Substitutions in a nanobody against a bacterial response regulator

The target is a two-component system response regulator from Verrucomicrobiota.

Target sequence: MAHILIIDDDPGVRGVLKAMLERAGYDVAAGGGGVEGLKLAHARRPDLVLLDIEMPGMNGFDVCSLIKTDTALASVPVVIMTGRPIAGVPARAQAVGAVDLLAKPFERDSLLRKVGAYLAGGVAGR

Starting nanobody, numbered sequentially along the chain: QVQLQESGGGLVQAGGSLRLSCAASGITIDSPVMAWYRQTPGKQRERIAIIFNGGDTIYVDSVKGRFTISRDDAKNTMYLQMNSLIPEDTAVYYCNLLLFSGYSRQQFWGRGTQVTVSS

All structures and binding effects described here are inferred by computation, not observed in experiments.

The first mutant changes binder Phe100 to Met in CDR3, where the ring rests against target Gly57, Met58 and Asp62. The expectation is that binding stays about the same. Methionine still reaches target Met58 and Asp62, which suggests that an aromatic ring is not essential here. The starting design remains the parent, the best design so far, on which each mutant is built.

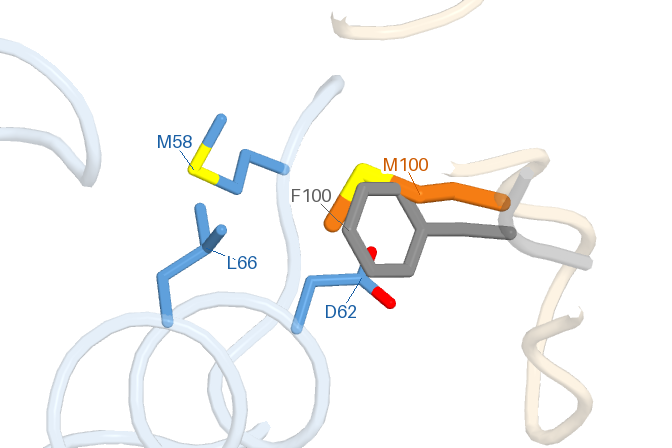
Phe100 to Met near target Met58, Asp62 and Leu66, with the old binder laid onto the new pose, the old side chain gray, the new one orange and target residues blue. The close-ups each come from a single predicted structure, whose polar contacts are dashed; the text goes by what most predictions agree on, which may be fewer bonds.

The next mutant combines Phe52 to Asp, Phe100 to Tyr, Gly102 to Leu and Tyr103 to Ile. In CDR2, Phe52 covers target Val35, Leu38 and Met58. In CDR3, Phe100 meets target Gly57, Met58 and Asp62, Gly102 grazes target Gly57, and Tyr103 lies against target Glu54. When these substitutions enter the parent, predicted binding is weakened. No reliable complex emerges; a charge on the hydrophobic patch is a plausible cause, but the four effects cannot be separated.

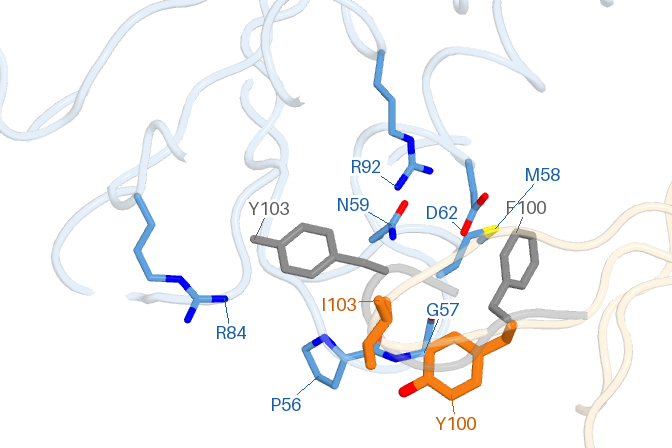
Phe100 to Tyr and Tyr103 to Ile, laid onto the parent's pose, near target residues including Gly57, Met58, Asp62 and Arg92.

Binder Asp56, in CDR2, touches target Val35 and Lys39 and forms a salt bridge with the lysine. Changing Asp56 to Thr should, by prediction, make binding weaker. The mutant's placement is uncertain, but a neutral threonine cannot preserve the ion pair, which may account for the loss.

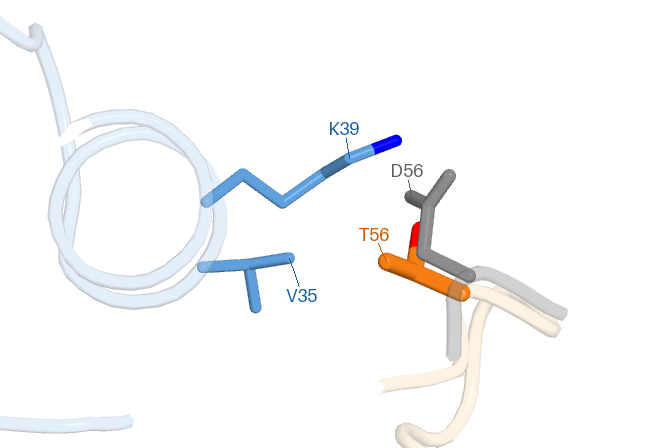
Asp56 to Thr, with target Val35 and Lys39.

Asp56 to Asn replaces the same partner of target Lys39 with an amide. There is reason to expect that this makes binding weaker. The model settles on no dependable arrangement. Since asparagine nearly matches aspartate in shape, the missing charge is the likely explanation.

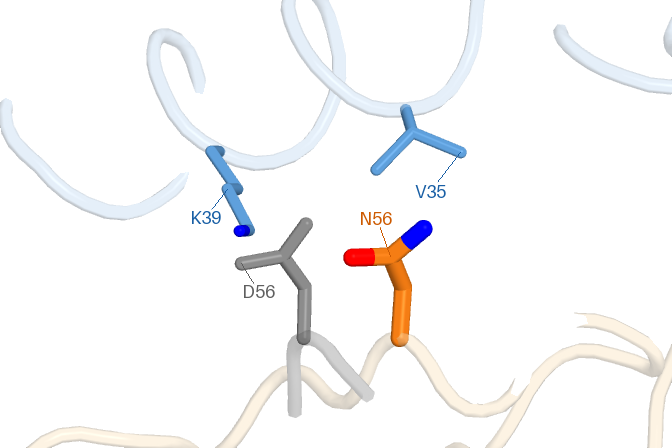
Asp56 to Asn, with target Val35 and Lys39.

Gly102 to Asn adds a side chain where CDR3 only brushes target Gly57. The predicted affinity of this mutant comes out ahead, and it becomes the parent. Asn102 makes faint contact with target Asn59 and Arg92, while binder Arg105 gains a hydrogen bond to target Ser65. The benefit may therefore be indirect, arising from how the loop sits.

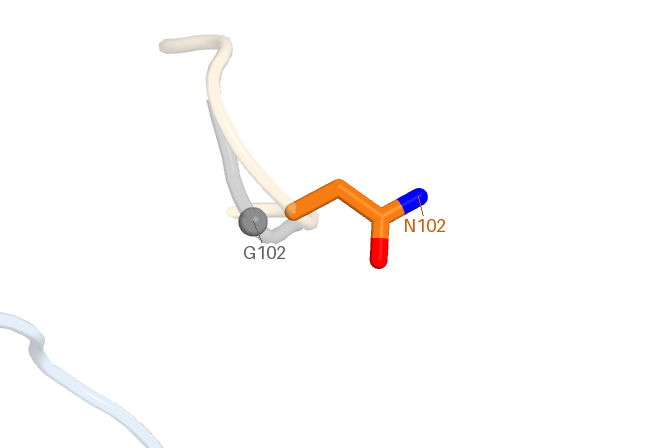
Gly102 to Asn, with the old binder laid onto the new pose and no target residue near enough to draw.

Ile58 to Phe alters a CDR2 residue that nestles against target Leu38, Lys39 and His42. Per the model, this probably impairs recognition severely. No trustworthy bound structure results. The larger, rigid ring may not fit a helical surface that accommodates isoleucine.

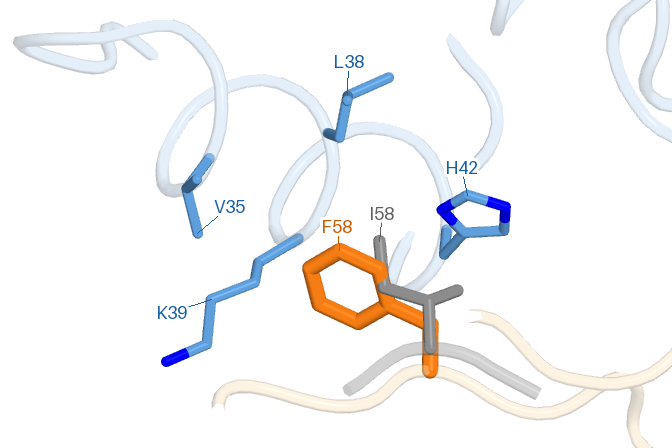
Ile58 to Phe, with target Val35, Leu38, Lys39 and His42.

Phe52 to Tyr adds a hydroxyl to the binder ring that covers target Val35, Leu38 and Met58. The prediction is that this weakens binding greatly. The mutant cannot be placed with confidence, but one reading is that the hydroxyl either crowds this nonpolar patch or is buried without a hydrogen-bonding partner.

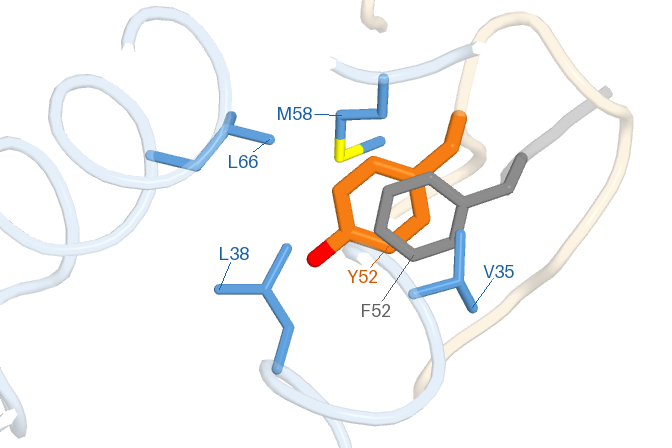
Phe52 to Tyr, with target Val35, Leu38, Met58 and Leu66.

Asp56 to Gly removes the side chain that touches target Val35 and pairs with target Lys39. When it is introduced into the parent, computed binding is sharply weakened. The bound geometry is unresolved. Glycine offers neither charge nor side-chain packing, and it may also loosen CDR2.

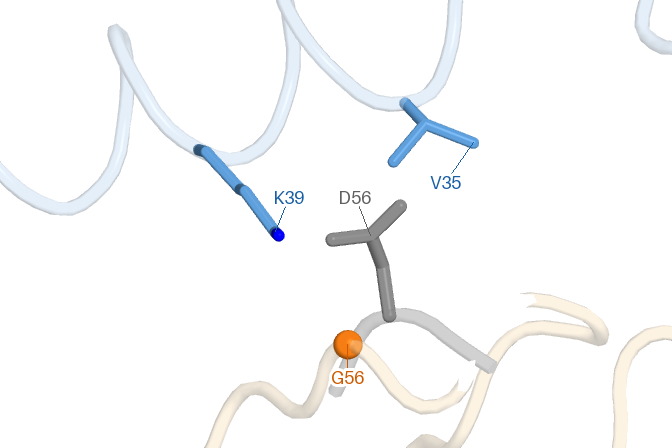
Asp56 to Gly, with target Val35 and Lys39.

Another mutant joins Phe52 to Met, Asp56 to Ile, Leu98 to Phe and Asn102 to Gly. In the parent, Phe52 occupies the hydrophobic patch and Asp56 pairs with target Lys39, while in CDR3 Leu98 skims target Leu66 and Asn102 skims target Asn59 and Arg92. Adding all four is expected to make binding much weaker. No convincing complex is found. Loss of the salt bridge would fit the earlier Asp56 mutants, though the other changes may contribute.

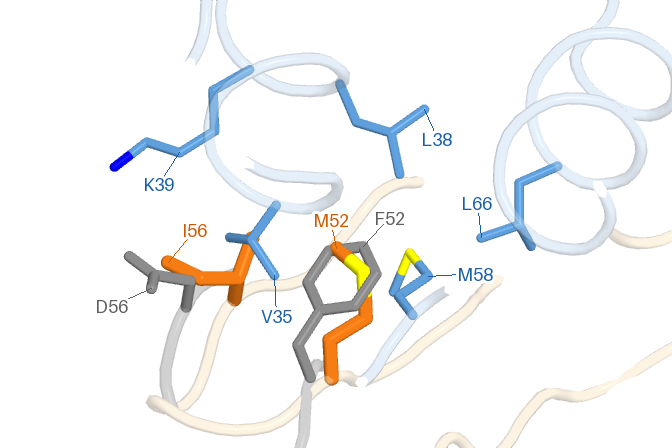
Phe52 to Met and Asp56 to Ile, with target Val35, Leu38, Lys39, Met58 and Leu66.

The next combination is Asp30 to Ser, Phe100 to Leu, Asn102 to Gly and Arg105 to Ile. Asp30, in CDR1, has no lasting contact with the target. In CDR3, Phe100 rests on target Met58 and Asp62, Asn102 skims target Asn59 and Arg92, and Arg105 hydrogen-bonds to target Ser65. There is reason to expect much stronger binding, and this mutant becomes the parent.

Leu100 now lies against target Asp62 and Leu66, Ile105 meets target Ser65, and the Gly102 backbone hydrogen-bonds to target Asp62 and Arg92. The framework gains hydrogen bonds too, from Tyr37 to the backbone of target Thr69 and from the Arg45 backbone to target Thr71. Smaller side chains may let CDR3 settle closer, but no single substitution can take the credit, including the return to glycine.

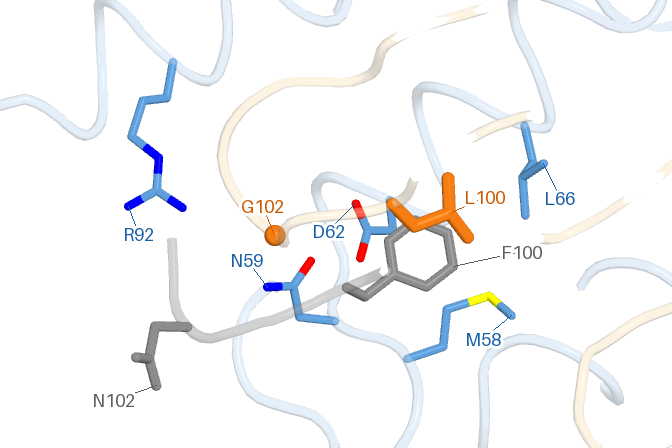
Phe100 to Leu and Asn102 to Gly, with target Met58, Asn59, Asp62, Leu66 and Arg92.

Leu99 to Ser changes a CDR3 residue that makes no persistent contact with the target. The modelled affinity, set against the parent's, comes out far behind. Serine makes no such contact either, so the interface does not explain the loss. The leucine may support the loop from within the nanobody.

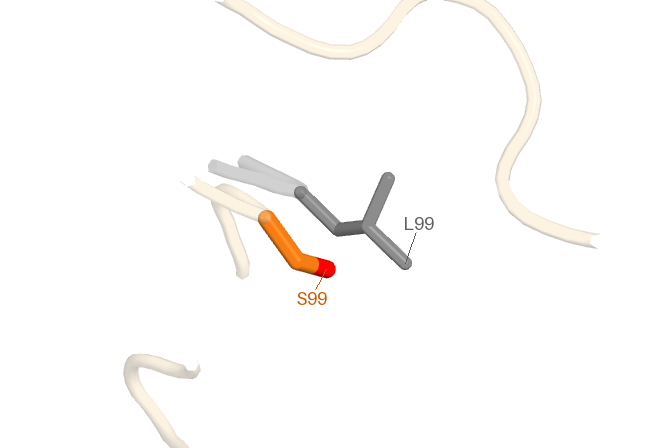
Leu99 to Ser, with no target residue near enough to draw.

Leu98 to Phe, Ser101 to Thr, Gly102 to Ala and Tyr103 to Phe are made together in CDR3. Leu98 lightly touches target Leu66 and Thr69, Ser101 grazes target Asp62, the Gly102 backbone bonds to target Asp62 and Arg92, and Tyr103 leans on that arginine. Per the model, the set probably impairs recognition severely.

Phe98 meets target Leu66 and Thr69 more fully, Thr101 brushes target Arg92, and the backbones of Ala102 and Phe103 both bond to that arginine. Position 102 no longer bonds to target Asp62. That loss may matter more than the added packing, although the substitutions are not tested separately.

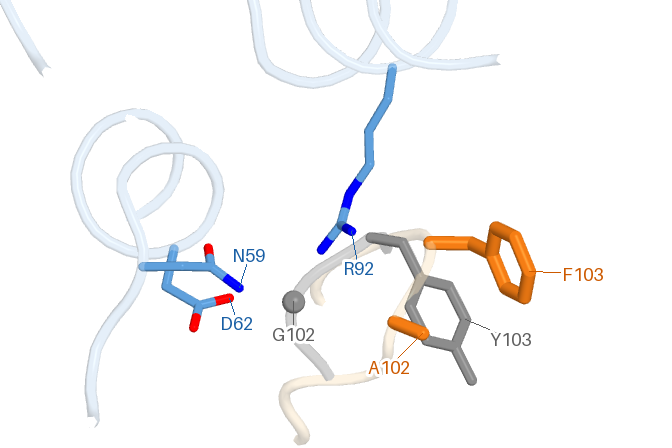
Gly102 to Ala and Tyr103 to Phe, with target Asn59, Asp62 and Arg92.

A further mutant carries Val33 to Arg, Asp56 to Trp, Leu98 to Ile and Tyr103 to Trp. Val33, in CDR1, just reaches target Leu66, and Leu98 just reaches target Leu66 and Thr69. Asp56 engages target Val35 and Lys39, and Tyr103 rests on target Arg92. With these changes in the parent, predicted binding is greatly weakened. The mutant finds no well-defined position, perhaps because it adds considerable bulk while giving up the salt bridge.

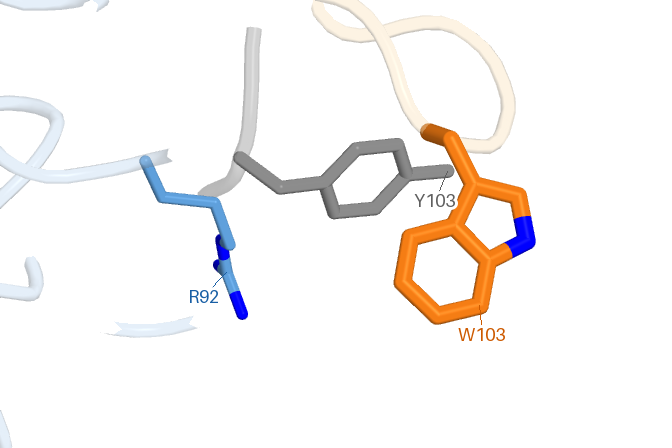
Tyr103 to Trp, laid onto the parent's pose, with target Arg92.

Asp56 to Asn is now made in the current parent, where the aspartate still touches target Val35 and pairs with target Lys39. The substitution should make predicted binding much weaker. Asn56 keeps the valine contact and binder Arg47 gains packing against target Leu66, but the salt bridge is gone. This points again to charge as the main contribution of Asp56.

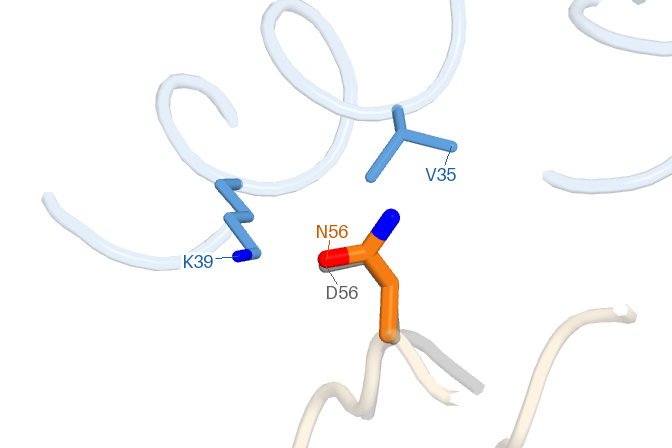
Asp56 to Asn, beside target Val35 and Lys39.

Phe52 to Leu is next combined with Ser101 to Tyr, Tyr103 to Glu and Ile105 to Ser. Phe52 covers target Val35, Leu38 and Met58, Ser101 grazes target Asp62, and Tyr103 and Ile105 lie against target Arg92 and Ser65, respectively. There is reason to expect weaker binding.

Leu52 touches target Met58 and Leu66 but loses the valine and the other leucine. Tyr101 finds no stable partner, Glu103 stays against target Arg92, and Ser105 only skims target Ser65 and Thr69. Reduced packing at binder positions 52 and 105 is a plausible, though unisolated, cause.

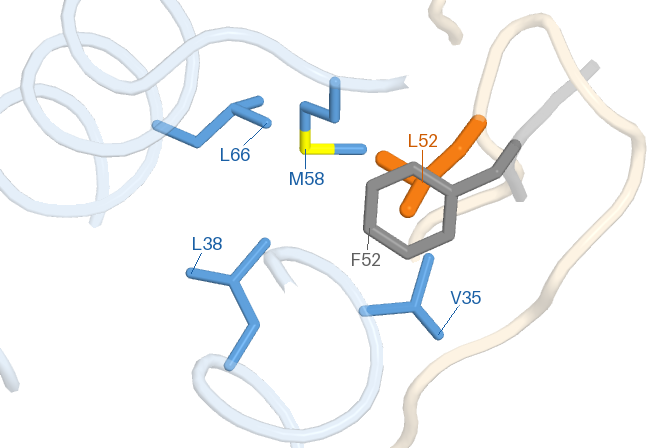
Phe52 to Leu, with target Val35, Leu38, Met58 and Leu66.

Ser104 to Gly trims a CDR3 residue with no consistent target contact. The computed affinity comes out ahead, and the mutant becomes the parent. The Gly104 backbone hydrogen-bonds to target Asp62, Leu100 gains contact with target Met58, and Ile105 reaches target Thr69, although Gly102 loses its bond to target Arg92. Glycine's small size and backbone freedom probably let the loop fit more closely against the helix.

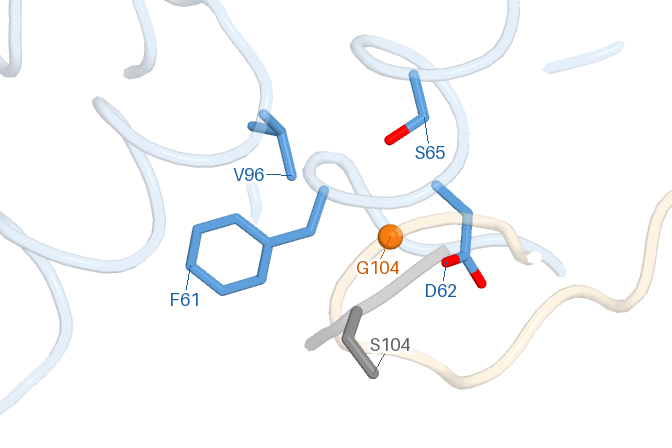
Ser104 to Gly, with target Phe61, Asp62, Ser65 and Val96.

Ser101 to Asn enlarges a binder residue in marginal contact with target Asp62. Per the model, this probably impairs recognition. Asn101 keeps that faint contact, and the differences lie elsewhere. Binder Phe52 gains contact with target Leu66, and Gly102 trades its backbone bond to target Asn59 for one to target Arg92. Binder Asp56 and Leu100 lose packing against target Lys39 and Met58, respectively. A small shift of the whole interface may be responsible.

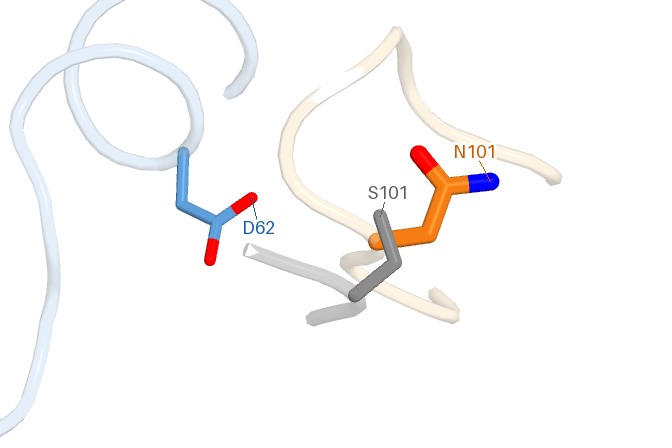
Ser101 to Asn, with target Asp62.

Phe52 to Asp, made alone, replaces the ring over target Val35, Leu38 and Met58 with a carboxylate. The expectation is that this weakens binding greatly. No reliable complex is obtained. Aspartate is costly to strip of water and probably finds nothing on this patch to compensate.

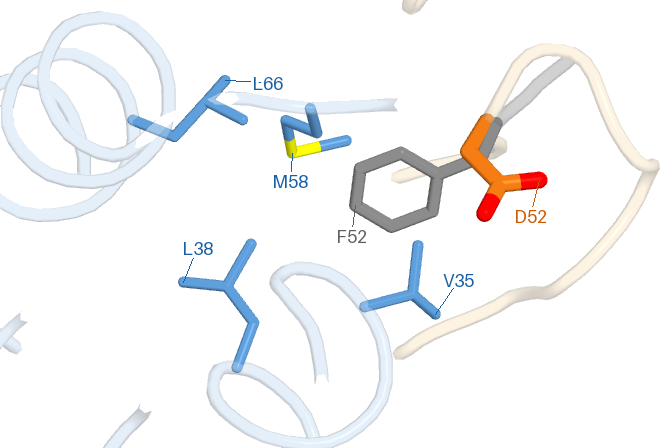
Phe52 to Asp, laid onto the parent's pose, with target Val35, Leu38, Met58 and Leu66.

The best design overall carries Asp30 to Ser, Phe100 to Leu, Ser104 to Gly and Arg105 to Ile, with position 102 back at its original glycine. It is predicted to bind far better than the starting nanobody, and its interface is modelled with confidence.

Final sequence: QVQLQESGGGLVQAGGSLRLSCAASGITISSPVMAWYRQTPGKQRERIAIIFNGGDTIYVDSVKGRFTISRDDAKNTMYLQMNSLIPEDTAVYYCNLLLLSGYGIQQFWGRGTQVTVSS

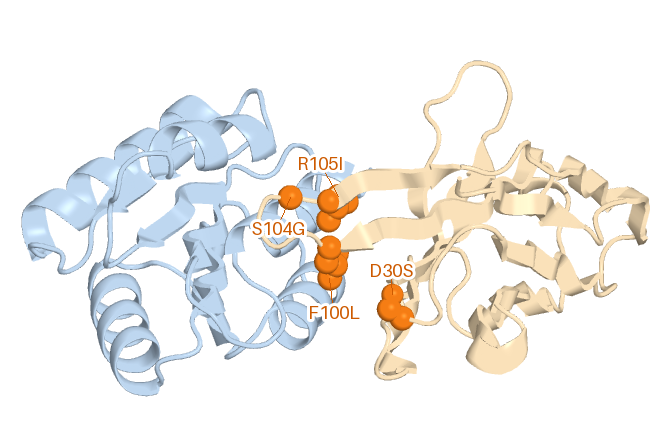
The final complex, with the target pale blue, the binder pale orange and side chains that differ from the start as orange spheres.

For this target, the predictions favor three anchors in the binder's CDR2: phenylalanine at 52 over target Val35, Leu38 and Met58; a negatively charged aspartate at 56 beside target Lys39; and a branched, aliphatic isoleucine at 58 against target Leu38, Lys39 and His42. Framework Tyr37, Arg45 and Arg47 add polar contacts along target Thr69 to Thr71, including a salt bridge from Arg47 to target Asp70, though none is tested by substitution.

In CDR3 they favor glycines at 102 and 104, whose backbones bond to target Asp62, together with aliphatic residues at 100 and 105 and tyrosine at 103 against target Arg92. Of these, only Gly104 shows its benefit in a single substitution. They also favor keeping binder Leu99 and Ser101, despite little or no target contact. They disfavor a hydroxyl or carboxylate at binder position 52, a neutral residue at 56 and a phenyl ring at 58.